The target is the urease accessory protein UreE from Eubacteriales.

Target sequence: MIFKEVLGNLHDLDIPDHRIEKVALEWFELDKRLLCKTTDKGNDIGIAVEGRRRLRHGDILFLTPERVIAVEVLPTKAIVLEPRNMPEMAQVCYQLGNRHAPLYMSGEQILVPFDQTIVELFERLNIPVKIERRRLEHGLRPESPHHH

Starting minibinder sequence: SEEESEREARKMKRLLRELESLLDRGAPNKEIKKVINKALDLLFNGNMKSKTRDILGDQLVKFIREWMRQRQ

Every structure and every effect on binding described here comes from computation rather than experiment.

## Mutant 1: Arg53→Ala

The Arg53→Ala mutant is predicted to interact more weakly than the starting design, which remains the parent sequence. Arg53, on binder helix 3, lies near the like-charged target Arg19, whereas alanine only grazes target Pro65. Removing a repulsion would ordinarily help, so these contacts do not explain the loss.

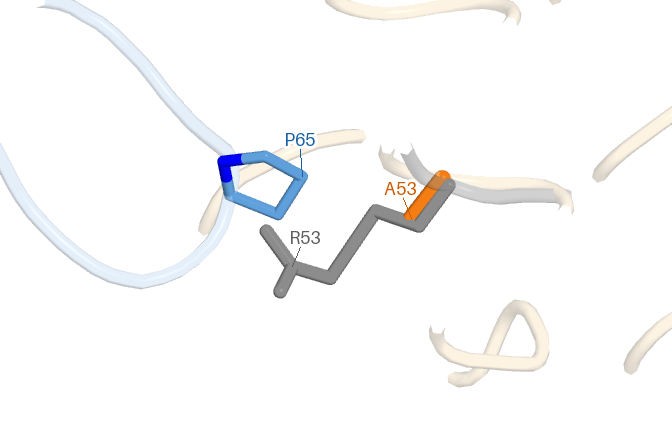
Arg53→Ala beside target Pro65, with the old side chain in gray, the new one in orange and the target in blue. Dashes in these pictures mark polar contacts in a single prediction; the text goes by what most predictions agree on, which may be fewer bonds.

## Mutant 2: Leu43→Trp

Leu43→Trp is computed to be beneficial and enters the parent sequence. Leucine, on binder helix 2, rests against target Pro65, while the broader indole also covers Leu63 and Thr64, probably burying more surface. Elsewhere, binder Phe44 gains target Thr64, binder Asp54 no longer sits near the like-charged target Glu66, and binder Val61 loses target Leu63.

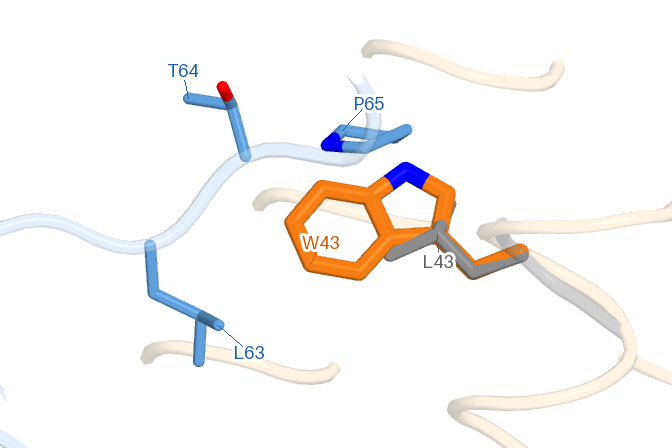
Leu43→Trp with target Leu63, Thr64 and Pro65.

## Mutant 3: Leu40→Trp/Trp43→His/Arg53→Asn

For Leu40→Trp/Trp43→His/Arg53→Asn, the predicted verdict is strongly unfavorable, and the parent stands. In the parent, binder Leu40 meets target Leu13, Trp43 covers target Leu63 to Pro65, and Arg53 now forms a salt bridge with target Glu66. The mutant cannot be placed reliably on the target. Added bulk, a smaller ring and a lost charge could each contribute.

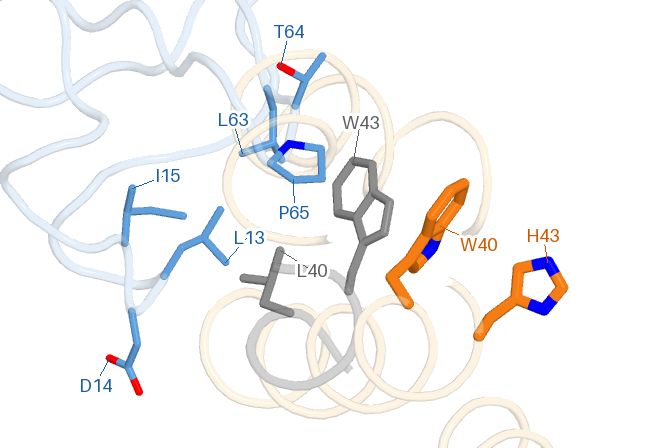
Leu40→Trp and Trp43→His overlaid on the parent pose, with target Leu13 to Ile15 and Leu63 to Pro65.

## Mutant 4: Phe44→Met

Bearing Phe44→Met, the binder is expected to bind more strongly, and the mutation is kept. On helix 2, phenylalanine contacts target Ile15, Pro16, Arg19, Leu63, Thr64, Pro65 and Val68. Methionine gives up Leu63, Thr64 and Val68 but retains the rest, along with a backbone hydrogen bond to Arg19. Its flexible side chain may fit this largely nonpolar site with less strain than a rigid ring.

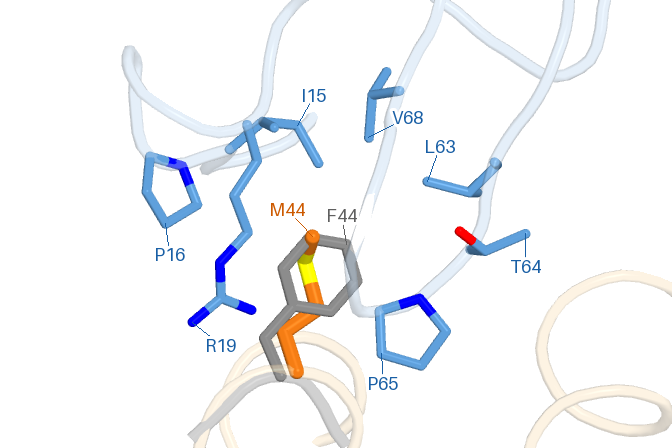
Phe44→Met among target Ile15, Pro16, Arg19, Leu63 to Pro65, and Val68.

## Mutant 5: Ile36→Val

Modelled binding after Ile36→Val is about the same, so isoleucine stays. Either side chain on helix 2 only brushes target Leu13, which suggests that the extra carbon does little at the interface. Binder Trp67 also loses its contact with target Asp12, at no evident cost.

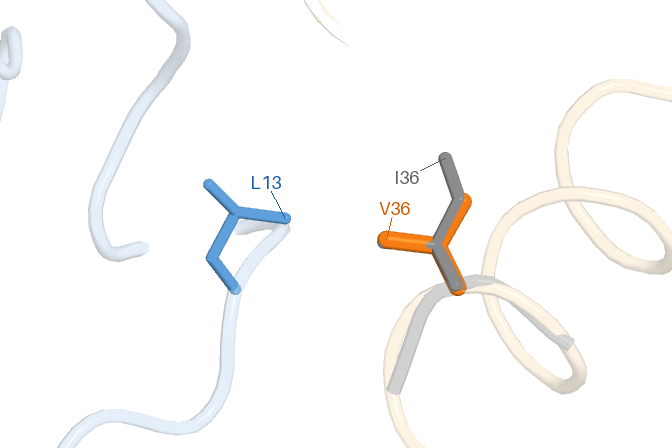
Ile36→Val beside target Leu13.

## Mutant 6: Trp43→Leu

The predicted interaction of the Trp43→Leu mutant loses much of the parent's strength, and tryptophan is retained. With the indole gone from target Leu63, Thr64 and Pro65, no dependable binding mode emerges. Although leucine was the starting residue, the present sequence appears to rely on the larger side chain to cover this patch.

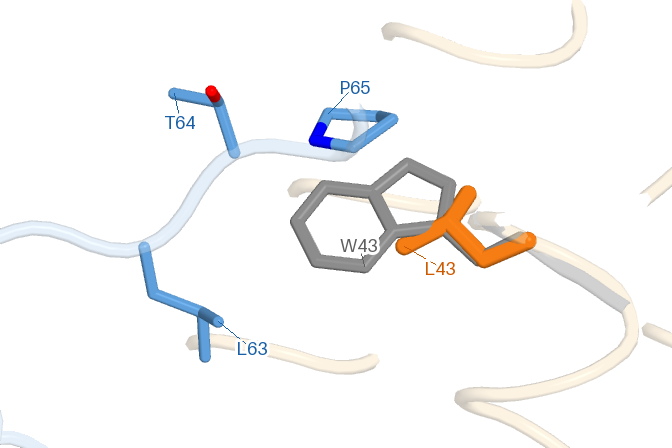
Trp43→Leu overlaid on the parent pose, with target Leu63, Thr64 and Pro65.

## Mutant 7: Arg71→Asp

Computation finds Arg71→Asp essentially inconsequential, and it is not adopted. Arg71, on binder helix 3, forms a salt bridge with target Asp12, while aspartate makes no lasting target contact. Ion pairs exposed to water often contribute little, which may be why even a charge reversal is tolerated.

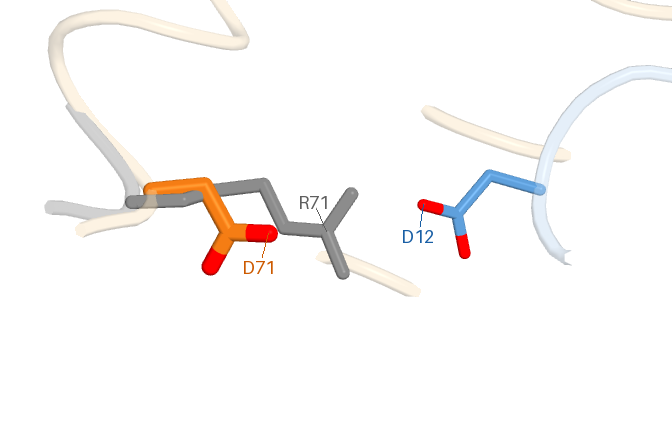
Arg71→Asp with target Asp12.

## Mutant 8: Lys13→Arg/Met44→Tyr/Arg53→Ala

The prediction for Lys13→Arg/Met44→Tyr/Arg53→Ala is highly unfavorable, leaving the parent unchanged. Binder Lys13, on helix 1, has no steady target partner, but Met44 lies against target Ile15, Pro16, Arg19 and Pro65, and binder Arg53 touches target Pro65 and pairs with Glu66. The mutant has no well-defined placement. A rigid, hydroxyl-bearing ring may suit the methionine site poorly, though its effect is not isolated.

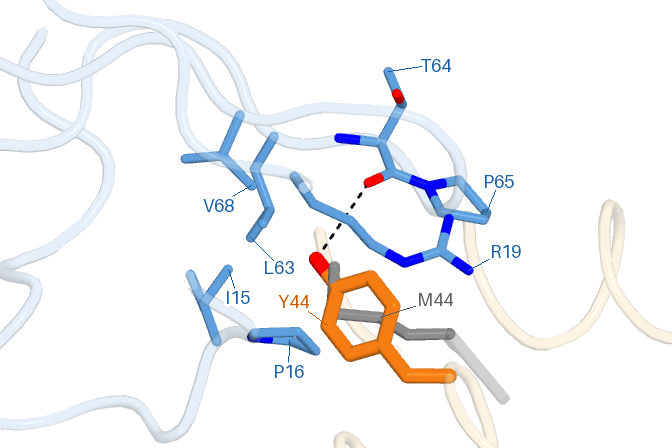
Met44→Tyr among target Ile15, Pro16, Arg19, Leu63 to Pro65, and Val68.

## Mutant 9: Leu40→Trp

With Leu40→Trp alone, the binder is predicted to bind less strongly, and leucine stays. Leucine lies against target Leu13. Tryptophan instead reaches target Ile15, Arg19, Leu63, Pro65 and Val68, and hydrogen bonds to the Pro65 backbone.

The binder shifts, so that its Val61 gains target Leu63 and Thr64, its Trp43 trades target Leu63 for Glu66, and its Asn37 loses hydrogen bonds to the backbone of target Asp12 and Asp14. The new packing apparently does not repay what the shift disrupts.

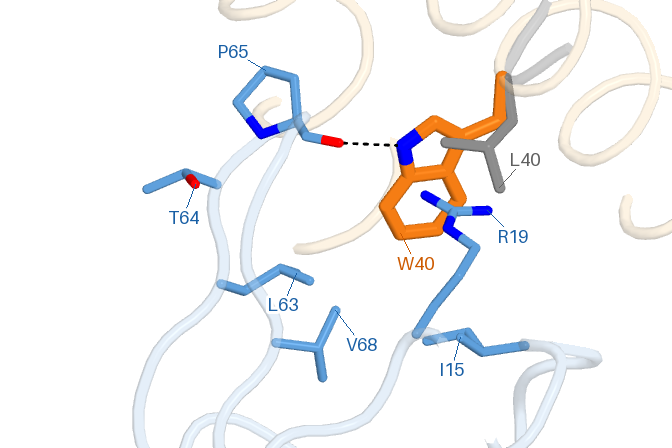
Leu40→Trp in the mutant's pose, with target Ile15, Arg19, Leu63 to Pro65, and Val68.

## Mutant 10: Met44→Thr

Computed binding after Met44→Thr is far weaker, and the mutation is discarded. Methionine spans target Ile15, Pro16, Arg19 and Pro65, whereas the threonine mutant finds no convincing position. A short, polar, β-branched residue probably cannot fill this site, and it is also less suited to a helix.

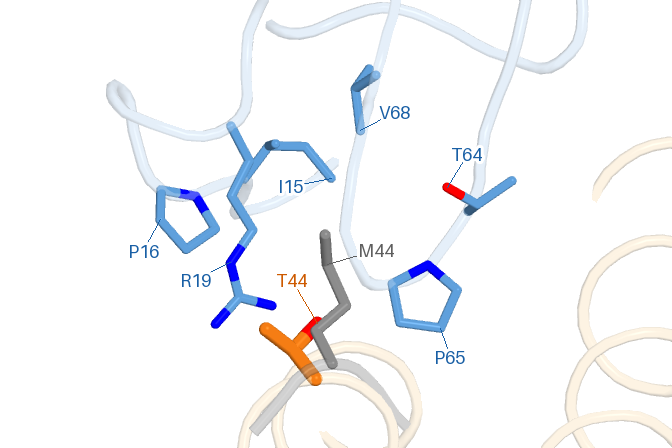
Met44→Thr overlaid on the parent pose, with target Ile15, Pro16, Arg19, Thr64, Pro65 and Val68.

## Mutant 11: Asn37→Val

The modelled interaction of the Asn37→Val mutant falls far below that of the parent, which is kept. From helix 2, asparagine rests on target Asp14 and hydrogen bonds to the backbone of Asp12 and Asp14. The valine side chain cannot form such bonds, and the mutant's placement is uncertain. Together with mutant 9, this suggests that Asn37 anchors the binder to the target loop.

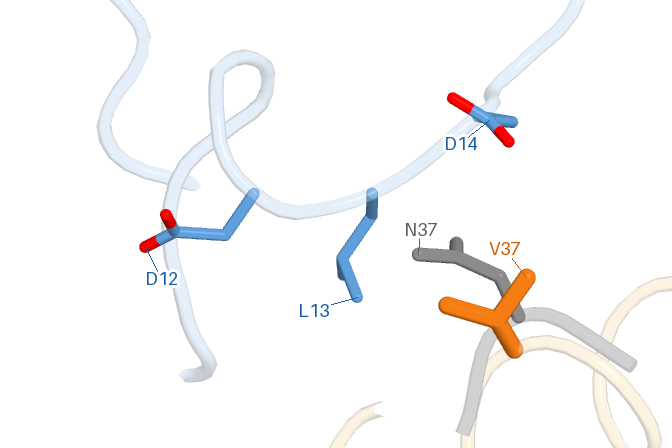
Asn37→Val with target Asp12, Leu13 and Asp14.

## Mutant 12: Met44→Ile/Trp67→His/Arg71→Lys

Met44→Ile/Trp67→His/Arg71→Lys is computed to be severely detrimental, and none of it is carried forward. In the parent, binder Trp67 touches target Asp12 and Arg71 pairs with it; the mutant yields no trustworthy complex. Those contacts were separately dispensable in mutants 5 and 7, so suspicion falls on the branched isoleucine replacing methionine against target Ile15 and Pro65. The combination leaves this unproven.

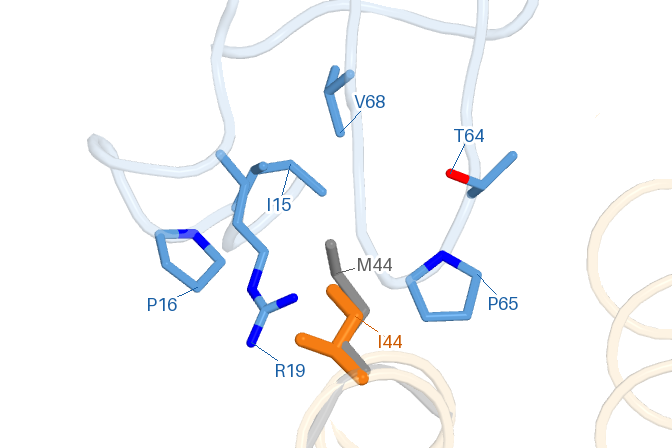
Met44→Ile among target Ile15, Pro16, Arg19, Thr64, Pro65 and Val68.

## Mutant 13: Trp43→Leu/Gly57→Ala/Ile64→Leu

For Trp43→Leu/Gly57→Ala/Ile64→Leu, the predicted verdict is favorable, and all three mutations enter the parent sequence. Leu43 gives up the indole's broad coverage and only skims target Pro65, but Ala57 on helix 3 now presses on that proline, where glycine made no steady contact. Binder residue 64 stays in marginal contact with target Leu7 and Leu63.

Elsewhere, binder Leu40 gains target Leu63, and binder Val61 gains target Leu7 and Leu63. Binder Asn45, Arg65 and Trp67 lose contacts with target Arg19, Leu7 and Asp12, respectively. Since Trp43→Leu alone was very damaging, one or both of its companions must compensate. Alanine is a plausible candidate, offering both a methyl group for packing and a greater helix propensity than glycine.

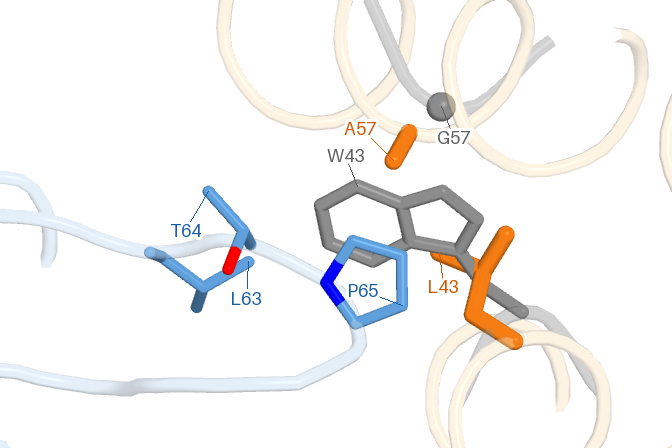
Trp43→Leu and Gly57→Ala with target Leu63, Thr64 and Pro65.

## Mutant 14: Leu43→Tyr

Carrying Leu43→Tyr, the binder is expected to bind far less strongly, so leucine remains. Tyrosine lies against target Thr64 and Pro65, but binder Ala57 loses Pro65, Val61 loses target Leu7, and Lys33 loses its salt bridge to target Asp12. New hydrogen bonds from binder Lys33 and Asn45 to the target's His11 backbone and Arg19, and packing of binder Leu64 on target Leu13, do not make up the difference. The ring may compete with Ala57 for the same proline.

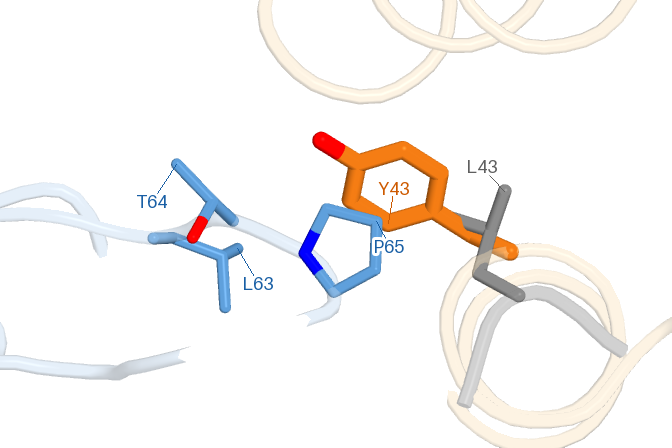
Leu43→Tyr with target Leu63, Thr64 and Pro65.

## Mutant 15: Lys33→Phe/Leu40→Val/Arg53→Lys

Predicted binding after Lys33→Phe/Leu40→Val/Arg53→Lys is much weaker, and the parent stands. No reliable arrangement of the complex is found. Phenylalanine cannot replace the salt bridge from binder Lys33 to target Asp12, valine may fall short of target Leu13, Ile15 and Leu63, and lysine keeps the charge that pairs with target Glu66 but changes its geometry. Their shares of the loss cannot be separated.

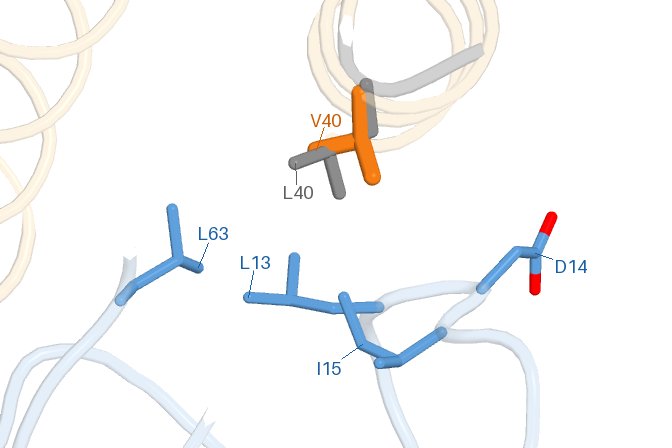
Leu40→Val overlaid on the parent pose, with target Leu13, Asp14, Ile15 and Leu63.

## Mutant 16: Lys62→Ala

The Lys62→Ala mutant roughly keeps the parent's computed interaction strength and is not adopted. Neither lysine nor alanine at this helix 3 position makes a persistent target contact, consistent with a site outside the interface.

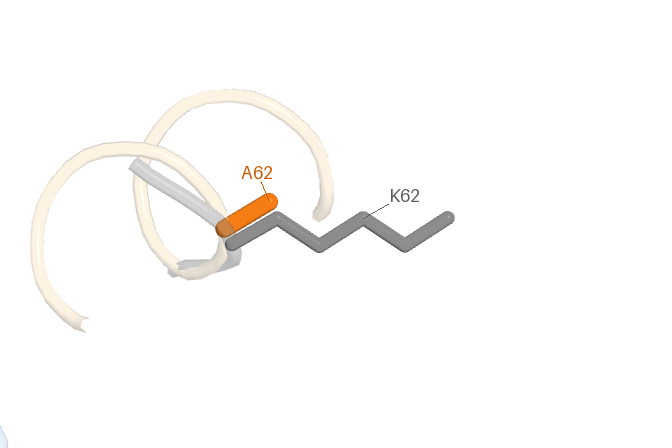
Lys62→Ala, with no target residue near enough to be drawn.

## Mutant 17: Arg53→Ala

In the present parent, Arg53→Ala is predicted to be of little consequence, and arginine is retained. Alanine loses the salt bridge to target Glu66 but still rests against Pro65, so the charge appears dispensable here. The same mutation was harmful in mutant 1, showing that its effect depends on the surrounding sequence.

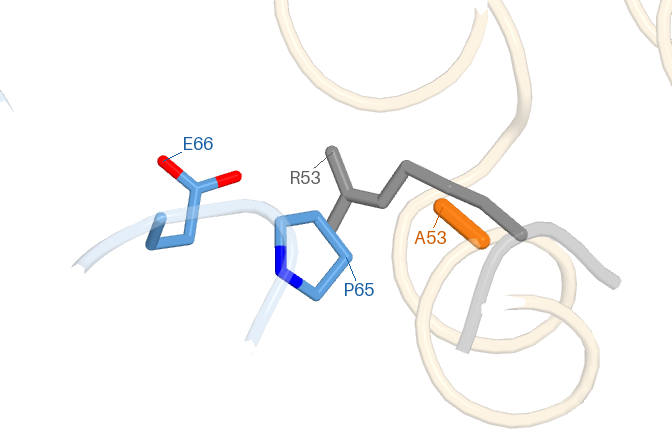
Arg53→Ala with target Pro65 and Glu66.

## Mutant 18: Asn37→Asp/Leu40→Ile/Arg65→Pro

The computed verdict on Asn37→Asp/Leu40→Ile/Arg65→Pro is strongly unfavorable, and the parent is kept. The binder adopts a different pose. Its residue 37 leaves target Asp12 and Asp14 to hydrogen bond with Tyr94, and residue 40 leaves target Leu13, Ile15 and Leu63 for Ala90 and Gln91. Binder residue 65 loses its salt bridge to target Glu5. A carboxylate facing an acidic loop and a proline within helix 3 are both plausible causes, though neither is tested alone.

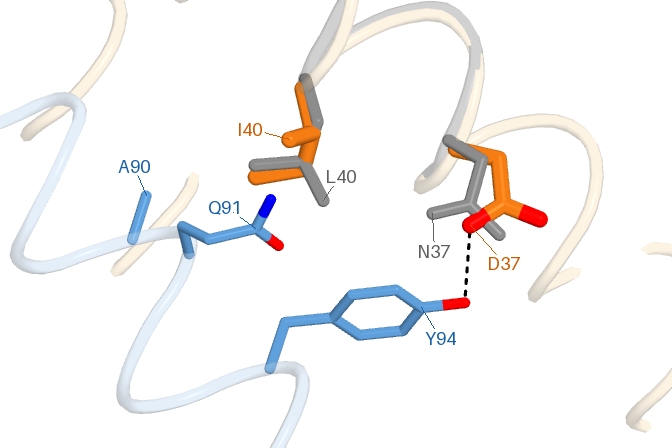
Asn37→Asp and Leu40→Ile in the mutant's pose, with target Ala90, Gln91 and Tyr94.

## Mutant 19: Met68→Glu

Bearing Met68→Glu, the binder is predicted to hold the target far more weakly, and methionine stays. From helix 3, Met68 lies across target Val6, Leu7 and Gly8, whereas the mutant cannot be positioned with any certainty. Glutamate would probably have to shed water against this nonpolar stretch, with little in return.

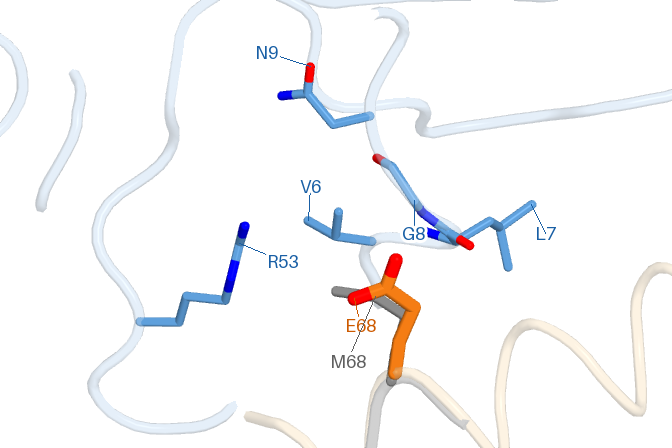
Met68→Glu overlaid on the parent pose, with the target's Val6 to Asn9 and Arg53.

## What the target wants from a binder

The best design is mutant 13, which differs from the start by Phe44→Met/Gly57→Ala/Ile64→Leu. It is predicted to bind far better than the starting design, and its interface is modelled with confidence.

Final sequence: SEEESEREARKMKRLLRELESLLDRGAPNKEIKKVINKALDLLMNGNMKSKTRDILADQLVKFLREWMRQRQ

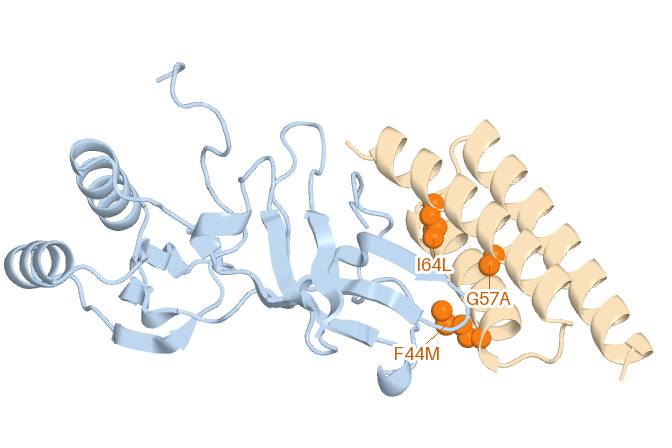
The final complex, with the target in pale blue, the binder in pale orange and the side chains that differ from the start as orange spheres.

The predictions favor moderately sized nonpolar side chains on binder helices 2 and 3, beside a polar anchor. That anchor is Asn37, whose amide hydrogen bonds to the backbone of target Asp12 and Asp14. Leucine is preferred at binder position 40, against target Leu13, Ile15 and Leu63. Flexible methionine is favored both at 44, against target Ile15 and Pro65, and at 68, across target Val6 to Gly8. Binder Val61 adds packing on target Leu7 and Leu63, though it was never varied.

The patch around target Pro65 appears to need covering, either by binder Trp43 or, in the best design, by Ala57 accompanied by Leu43 and Leu64. The salt bridges from binder Arg53 and Arg71 can each be lost at little predicted cost in the sequences tested, while those from Lys33 and Arg65 were never probed by single mutations.

The predictions disfavor tryptophan at binder position 40, threonine at 44, valine at 37, a negative charge at 68, and tyrosine at 43 once Ala57 and Leu64 are present. A larger side chain that touches more of the target can still lower predicted binding, probably because it displaces contacts its neighbors already make.